A tyrosine sits at one edge of a hydrophobic patch on amoebapore C, a pore-forming peptide from Entamoeba. Beside it lie leucines and valines, bordered by lysines and an aspartate. What should a 94-residue minibinder offer this surface?

Target sequence: MKLFVLLCVFVLCLASQEKQQDREIPVLCPVCTSLVGKLIDLVLGGAVDKVTDYLETLCAKADGLVETLCTKIVSYGIDKLIEKILEGGSAKLICGLIHAC

Starting binder: NEEEEELQQEVLGFIQLFKLQAIIALDELAEEGEGEETLEELAEIIEEKFEKLKERAREANEEELEEIMEEAADAKEEFIEELEELVEEEEEHQ

In silico complex, binder last:
């Protein structure tokens, strides 16, 4: 039995599990678009270099649904999220990419 | 009821988000050298206001949840305006 193949399949199954319908929290979407909207404002205002620090500070203090959003953002990747904002992604689209919408 | 529970969780999420956003704005001002005691007093006011809103939301019906959501948004705006006034006063002294 090839341990490395099983480990790769296990990791892929964990990622797929996060995409399942019963693990999406519908109430996250409005909270996410509000948060991501603020990030978009930072980027468009020329403060893109502040987005990572803003998110890290906010997420260090987060609980409840905001903590859940933080987990999804970190799993997606803060740099990837910034890239999507720079590409002109809307808050709703970006929140869909991180599985909050 | 499931729809009411979903609205309740949504409102709680927004209250927490608004509180954190206000606290972050306050922390940024503290790094600029404002009086620590004044900023600590504002932080306590922010924490108390939003914690009371969260307690109300946990027992609220749908109509009350909508009112609480508006109060949370207003509270965040009021705190941001207070912080902007503090920044303007510092700029006038420099």
């Amino acid at each position: 039995m090839k341990l490395f193949v099983l480990l790769c399949v296990f990791v892929l199954c964990l990622a797929s599990q996060e995409k399942q319908q019963d693990r999406e929290i519908p109430v996250l979407c409005p909270v996410c678009t509000s948060l991501v909207g603020k990030l978009i404002d930072l980027v468009l205002g020329g403060a893109v270099d502040k987005v990572t620090d803003y998110l890290e500070t906010l997420c260090a203090k987060a609980d409840g649904l905001v903590e859940t959003l933080c987990t999804k953002i970190v799993s997606y990747g803060i740099d990837k999220l910034i890239e999507k904002i720079l590409e002109g992604g809307s808050a709703k689209l970006i929140c869909g990419l991180i599985h909050a919408c | 009821n499931e729809e009411e529970e979903e609205l309740q969780q949504e409102v709680l999420g927004f209250i927490q988000l608004f509180k954190l956003q206000a606290i972050i704005a306050l922390d940024e001002l503290a790094e600029e050298g404002e009086g620590e005691e004044t900023l600590e007093e504002l932080a306590e006011i922010i924490e108390e206001k939003f914690e009371k809103l969260k307690e109300r939301a946990r027992e609220a019906n749908e109509e009350e949840l909508e009112e609480i959501m508006e109060e949370a948004a207003d509270a965040k705006e009021e705190f941001i305006e207070e912080l902007e006034e503090l920044v303007e006063e510092e700029e006038e002294h420099q």

Every structure here is predicted, and every effect is computed from the modelled interface rather than measured.

The binder starts with its first helix across the patch. Its F14, L17, L20 and I24 supply nonpolar contacts, its Q16 and Q21 hydrogen-bond to target D63 and Y54, and its D27 forms a salt bridge with target K61. Each variant is made from the best design so far, the parent sequence. All changes are in the binder, on the first helix unless stated otherwise.

## Variant 1

Binder I23 rests against target K61. What happens when I23Q makes it polar?

Result: The change is predicted to be helpful and is carried forward. Q23 only grazes K61, while binder Q16 gains a hydrogen bond to that lysine's backbone and packs against target D63. Some packing on target V31 and V66 is lost. The benefit may be indirect, arising as the helix resettles.

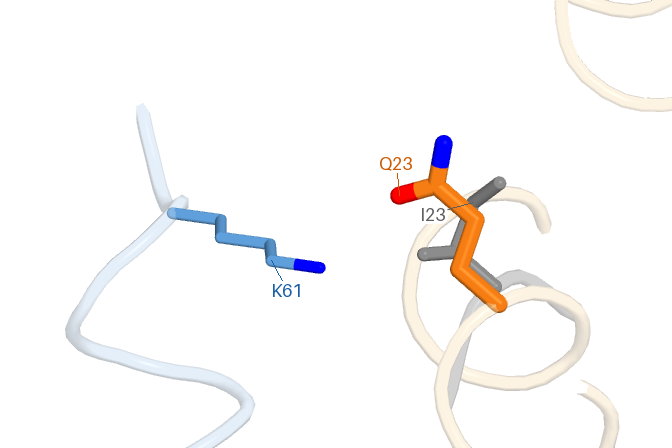
I23Q beside target K61, with the old side chain gray, the new one orange and the target blue. Throughout, dashed lines are the polar contacts of just the one model drawn; the text goes by what most predictions agree on, which may be fewer bonds.

## Variant 2

Binder E6 meets target V27, Q9 brushes target L65, L17 contacts target L35, and I24 lies against target Y54, T57 and L58. How does E6D+Q9E+L17V+I24A fare?

Result: It is predicted to be severely damaging. No reliable binding arrangement emerges. Shortening two nonpolar side chains may hollow out the interface, though no single change can be blamed.

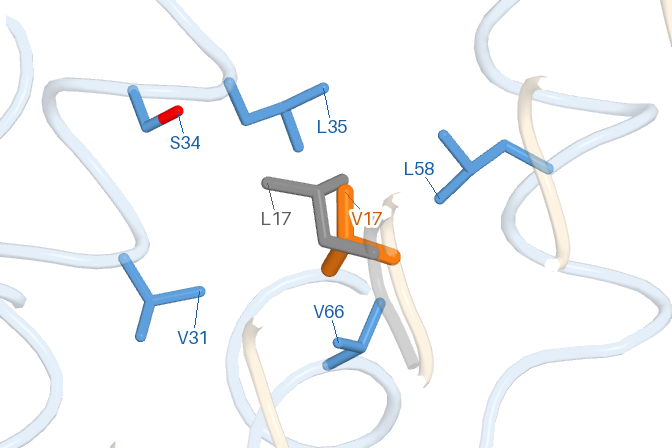
L17V overlaid on the parent's pose, near target V31, L35 and L58.

## Variant 3

Binder E2 and F18 skim target R23 and S34, respectively, while I24 sits against target Y54, T57 and L58. What follows from E2K+F18A+I24M?

Result: The combination is predicted to be very harmful. M24 keeps the same partners, but K2 and A18 have no lasting ones. Binder L17 gains packing while F14, Q16 and L20 lose some. These mixed shifts do not explain so large an effect.

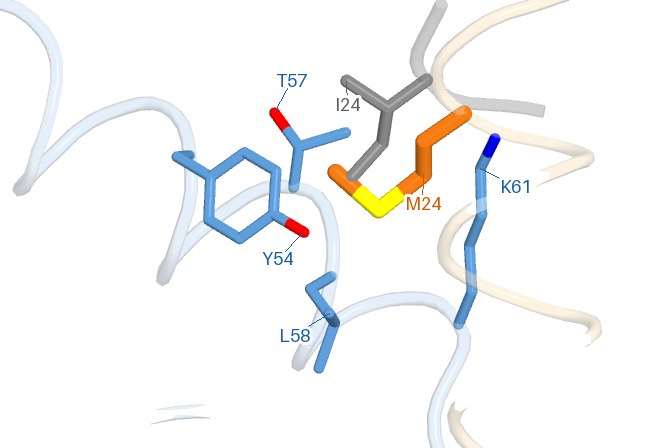
I24M among target Y54, T57, L58 and K61.

## Variant 4

Binder G13 lies just within reach of target V31, L65 and V66. What does adding a side chain through G13N do?

Result: This single change is predicted to be highly damaging. The binder has no dependable placement. Glycine probably lets the helix approach closely, whereas asparagine would crowd a polar amide against nonpolar groups.

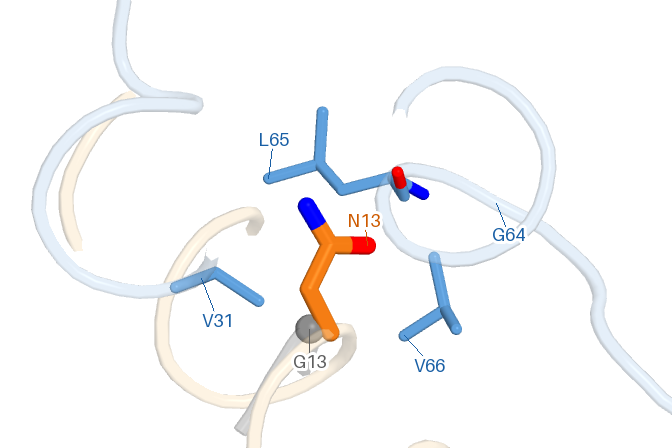
G13N overlaid on the parent's pose, near target V31, L65 and V66.

## Variant 5

Binder E6 touches target V27, L20 nestles among target L58, K61 and A62, and K54, on the second helix, pairs with target D63. What would you expect of E6L+L20K+K54W?

Result: The set is predicted to be very harmful, and no convincing complex forms. Plausible causes are the positive charge placed in a largely nonpolar spot beside target K61 and the removal of a salt bridge.

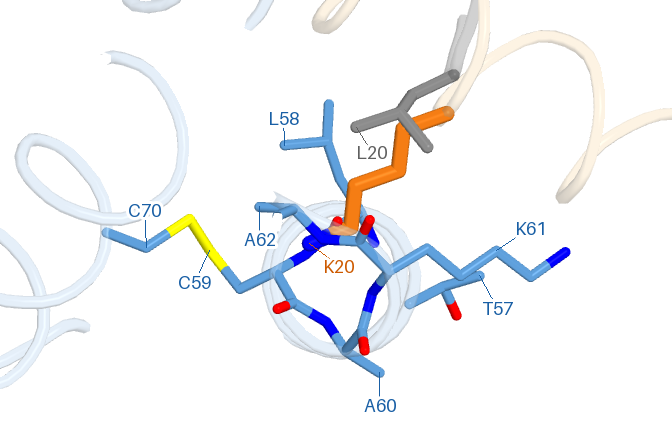
L20K overlaid on the parent's pose, near target L58, K61 and A62.

## Variant 6

Binder E6 and E10 lean on target V27 and P30, respectively, and I24 on target Y54, T57 and L58. Where does E6Q+E10T+I24V lead?

Result: The trio is predicted to be advantageous and enters the parent sequence. Q6 and V24 retain their partners, and T10 lightly touches the area around target P30. Binder L17 and L20 regain target V31 and V66, while Q16 gives up its recent gains. Smaller or uncharged side chains may let the central leucines seat better.

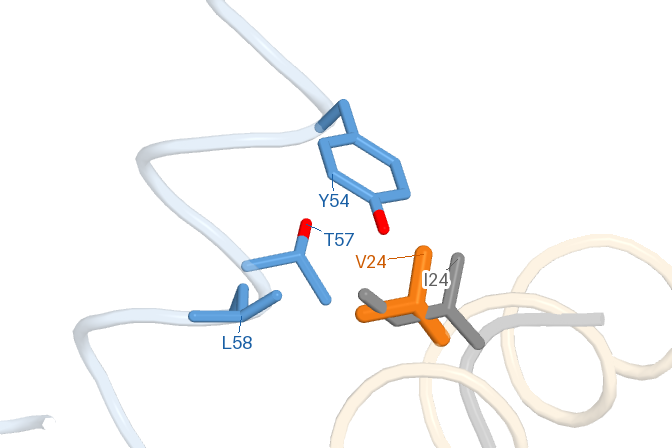
I24V against target Y54, T57 and L58.

## Variant 7

Binder F14 and L17 together cover target P30, V31, S34 and L35, while L20 and V24 flank target L58. How does the site respond to F14L+L17M+L20Y+V24A?

Result: These changes are predicted to be severely damaging, leaving the binder's position uncertain. All retain some hydrophobic character, so the likely trouble is their combined shape.

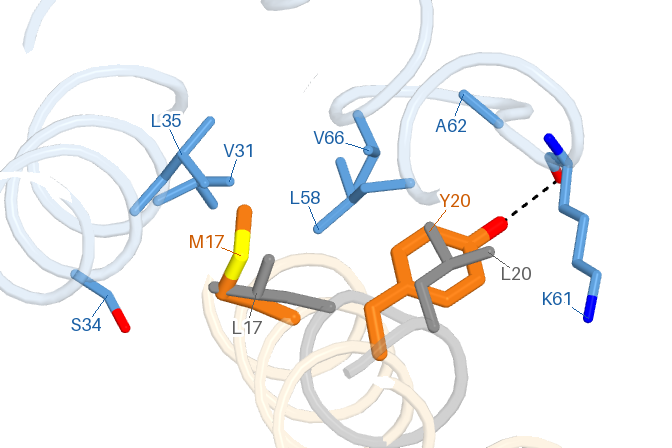
L20Y and L17M with target V31, L35, L58 and V66.

## Variant 8

Binder F14 spans target P30, V31 and S34. What does F14L do alone?

Result: It is predicted to be harmless, with no clear gain, so the parent sequence stands. L14 packs only against V31, but binder T10 now rests on P30, perhaps compensating. The aromatic ring appears dispensable.

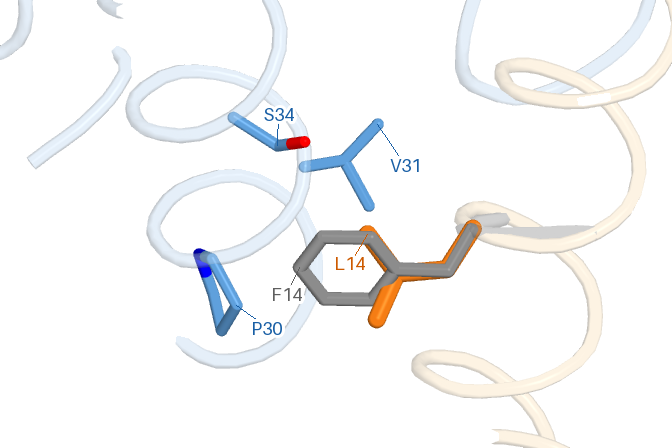
F14L near target P30, V31 and S34, with the old binder overlaid on the new pose.

## Variant 9

Binder D27 pairs with target K61. Does the extra length of D27E matter?

Result: The change is predicted to be tolerated, making little difference, and is not kept. E27 preserves the salt bridge and also reaches target T57. The flexible lysine can probably accommodate either acid.

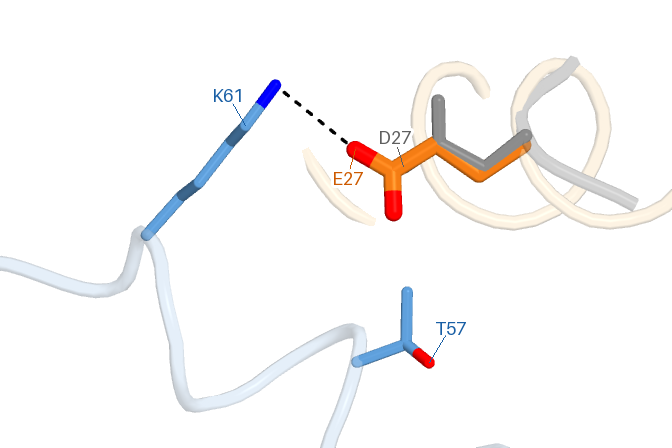
D27E beside target T57 and K61.

## Variant 10

Binder F14 covers target P30, V31 and S34, L20 sits among target L58, K61, A62 and V66, and second-helix K54 now only brushes target D63. What comes of F14V+L20Y+K54Y?

Result: Together they are predicted to be very harmful. V14 holds only V31, binder Y54 has no stable partner, and binder Q16 loses V66. Y20 keeps the leucine's neighbours and even hydrogen-bonds to D63. Its bulk may strain the fit, but the other changes could also be responsible.

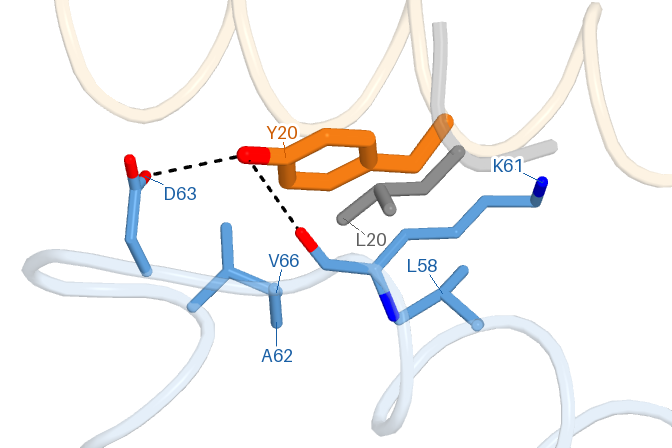
L20Y among target L58, K61, A62, D63 and V66.

## Variant 11

Binder F14 lies over target P30, V31 and S34, while Q16 and Q21 hydrogen-bond to target D63 and Y54. How does F14L+Q16H+Q21E compare?

Result: The set is predicted to be harmless but no real advance, and is left behind. L14 keeps V31, H16 both bonds to and packs against D63, and E21 loses the bond to Y54. Added packing by binder T10, L17 and Q23 may offset the losses.

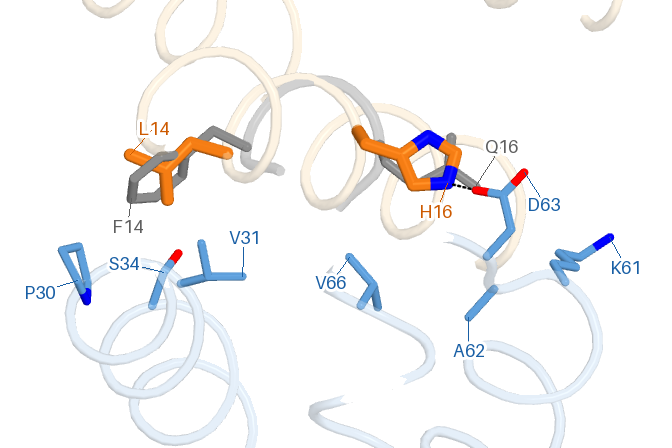
Q16H and F14L with target P30, V31, D63 and V66.

## Variant 12

Binder Q16 engages target D63 and V66, while Q23 grazes target K61 and D27 pairs with it. What about Q16H+Q23L+D27E?

Result: This variant is predicted to be highly damaging. The binder docks differently, with H16 on target K38, E27 near target C8 and L23 without a regular partner. Since Q16H and D27E each appear in tolerated variants, the local chemistry offers no clear reason for the move.

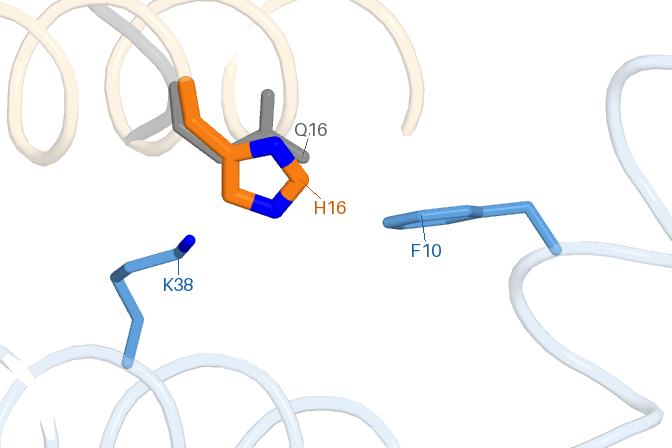
Q16H near target F10 and K38, with the old binder overlaid on the new pose.

## Variant 13

Binder Q21 hydrogen-bonds to target Y54. What is the effect of Q21E by itself?

Result: Alone, it is predicted to be very harmful. E21 merely skims target S34 and Y54, although binder K54 regains its salt bridge with target D63. Trading a bonded amide for an unpaired charge is probably costly. Variant 11 tolerates the same change, so the cost seems to depend on the surrounding residues.

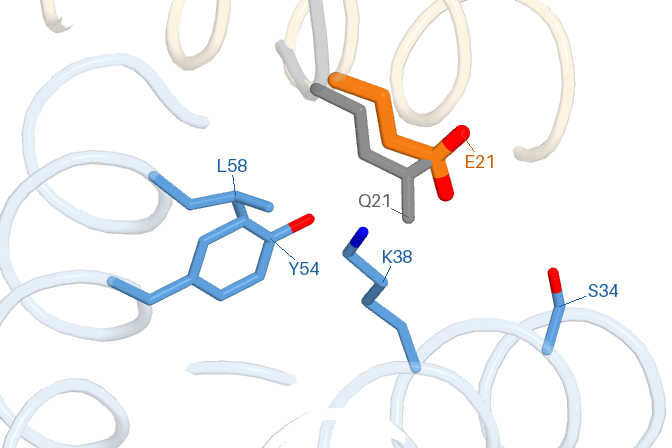
Q21E among target S34, K38, Y54 and L58.

## Variant 14

Binder Q6 touches target V27, Q16 bonds to target D63, and L17 and L20 cover target V31, L35, L58 and V66 between them. What does Q6P+Q16N+L17F+L20Q bring?

Result: It is predicted to be severely damaging, with no trustworthy docked structure. Proline may disturb the helix, asparagine may fall short, phenylalanine may crowd, and glutamine may bury a polar group. These possibilities cannot be separated here.

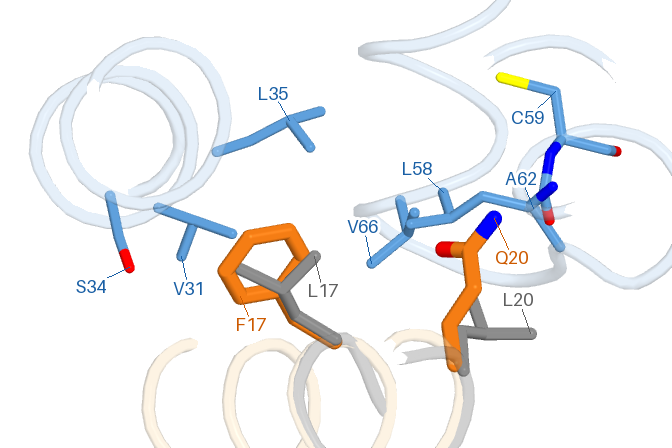
L17F and L20Q overlaid on the parent's pose, near target V31, L35, L58 and V66.

## Variant 15

Binder F14 contacts target P30, V31 and S34, and Q16 contacts target D63 and V66. Neither F18 nor third-helix I80 has a steady partner. How does F14L+Q16H+F18H+I80E turn out?

Result: The combination is predicted to be advantageous and becomes the parent sequence. E80 forms a salt bridge with target K38, H18 brushes S34, H16 keeps the bond to D63, and L14 holds V31. Binder L17 extends to target L58 and V66, and T10 settles on P30. The new charge pair is an attractive explanation, though it is never tested alone.

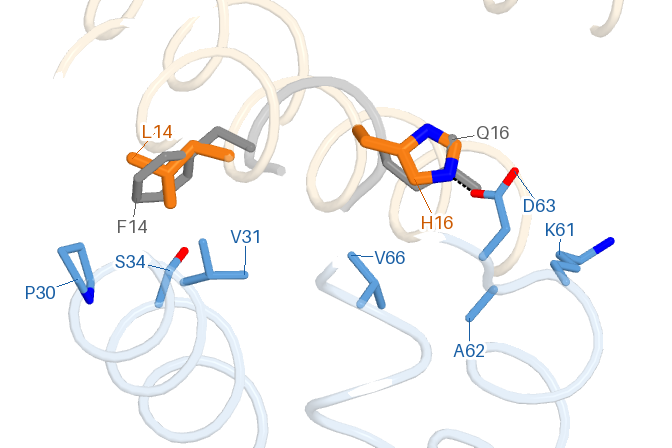
F14L and Q16H with target V31, S34, D63 and V66.

## Variant 16

Binder T10 rests on target P30, D27 pairs with target K61, and second-helix E37 makes no lasting contact. What would T10S+D27E+E37R do?

Result: The set is predicted to be harmful. Yet S10 keeps P30 and hydrogen-bonds to the backbone of target V27, E27 retains the salt bridge, and R37 stays unengaged. The contacts leave the decline unexplained.

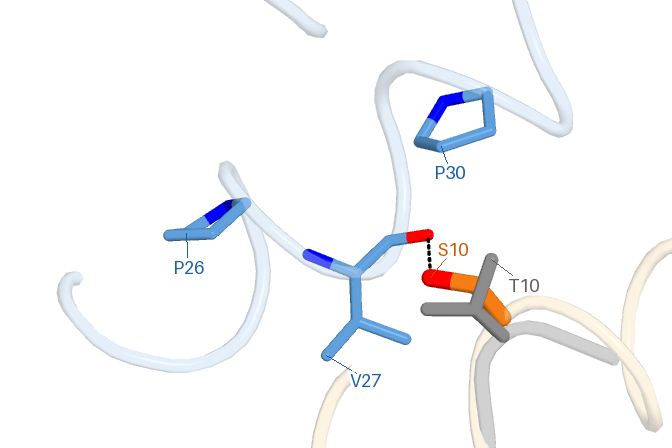
T10S beside target P26, V27 and P30.

## Variant 17

Binder Q6 now skims target P26 and V27, L7 has no regular partner, and Q23 and D27 both meet target K61. What follows from Q6E+L7M+Q23L+D27E?

Result: These changes are predicted to be tolerated, with little net effect, and are not adopted. E6 and M7 remain peripheral, L23 lies against K61, and E27 adds packing on K61 and target T57 to the salt bridge. The last two changes, with H16, also occur in variant 12, which suggests that the rest of the sequence matters.

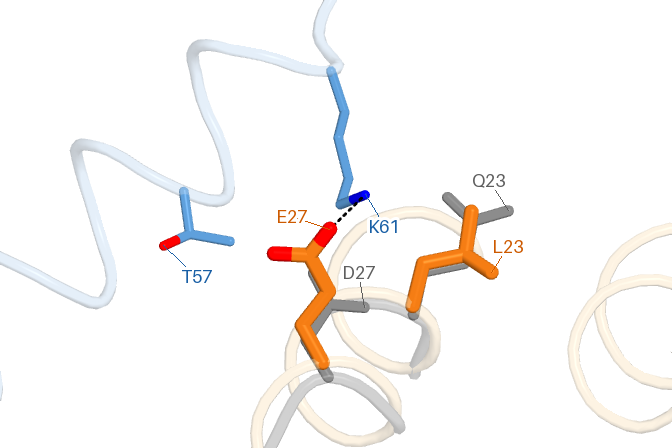
D27E and Q23L beside target T57 and K61.

## Variant 18

Binder K52, on the second helix, has no persistent target contact. Does K52R make a difference?

Result: The swap is predicted to be harmless, and the parent sequence stays. R52 is likewise unengaged and carries the same charge, which probably explains the neutral outcome.

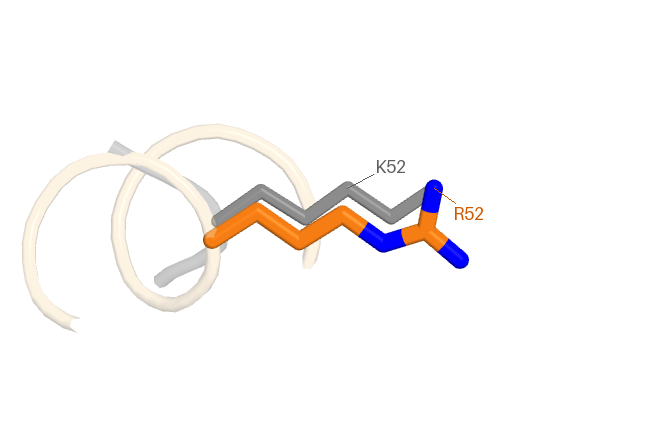
K52R, with no target residue close enough to be drawn.

## Variant 19

Binder L14 packs against target V31. What happens with the small, polar replacement L14S?

Result: The change is predicted to be damaging. S14 scarcely reaches V31, suggesting that this position needs enough nonpolar bulk to cover the valine.

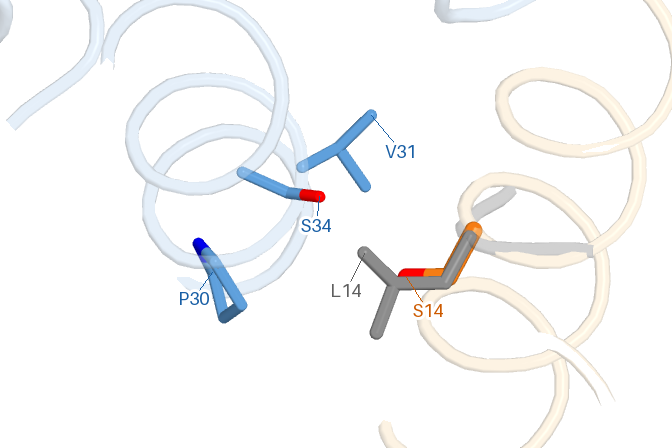
L14S near target P30, V31 and S34.

## What the target favors

The best design is variant 15, which carries E6Q+E10T+F14L+Q16H+F18H+I23Q+I24V+I80E relative to the start. Together these changes are predicted to be strongly advantageous, and the interface is modelled with confidence.

Final binder: NEEEEQLQQTVLGLIHLHKLQAQVALDELAEEGEGEETLEELAEIIEEKFEKLKERAREANEEELEEIMEEAADAKEEFEEELEELVEEEEEHQ

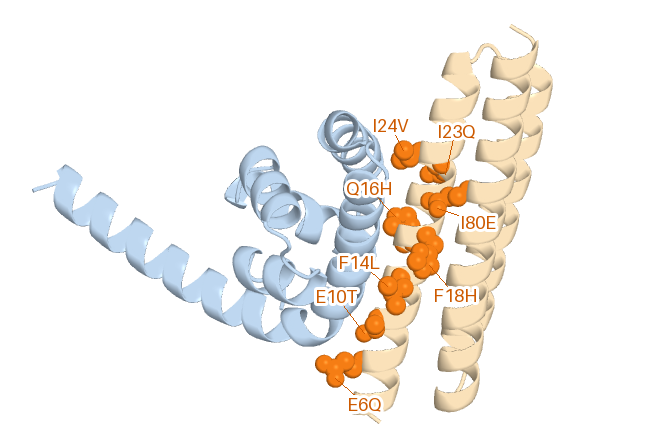
The final complex, with the target pale blue, the binder pale orange and side chains that differ from the start as orange spheres.

The predictions favor a helix with a closely fitted nonpolar face. It has glycine at binder position 13, leucine or phenylalanine at 14 over target V31, leucines at 17 and 20 across target L35, L58 and V66, and valine or isoleucine at 24 beside target Y54. Every variant replacing L17 or L20 is predicted to be very harmful, although each includes other changes.

Around that face, they favor matched polar partners: glutamine or histidine at 16 for target D63, glutamine at 21 for target Y54, either acid at 27 for target K61, and possibly glutamate at 80 for target K38.

They argue against asparagine at 13, serine at 14 and an uncompensated glutamate at 21, and against reshaping several central side chains at once. An extra hydrogen bond does not guarantee better predicted binding, and a change tolerated in one sequence needs checking again in another.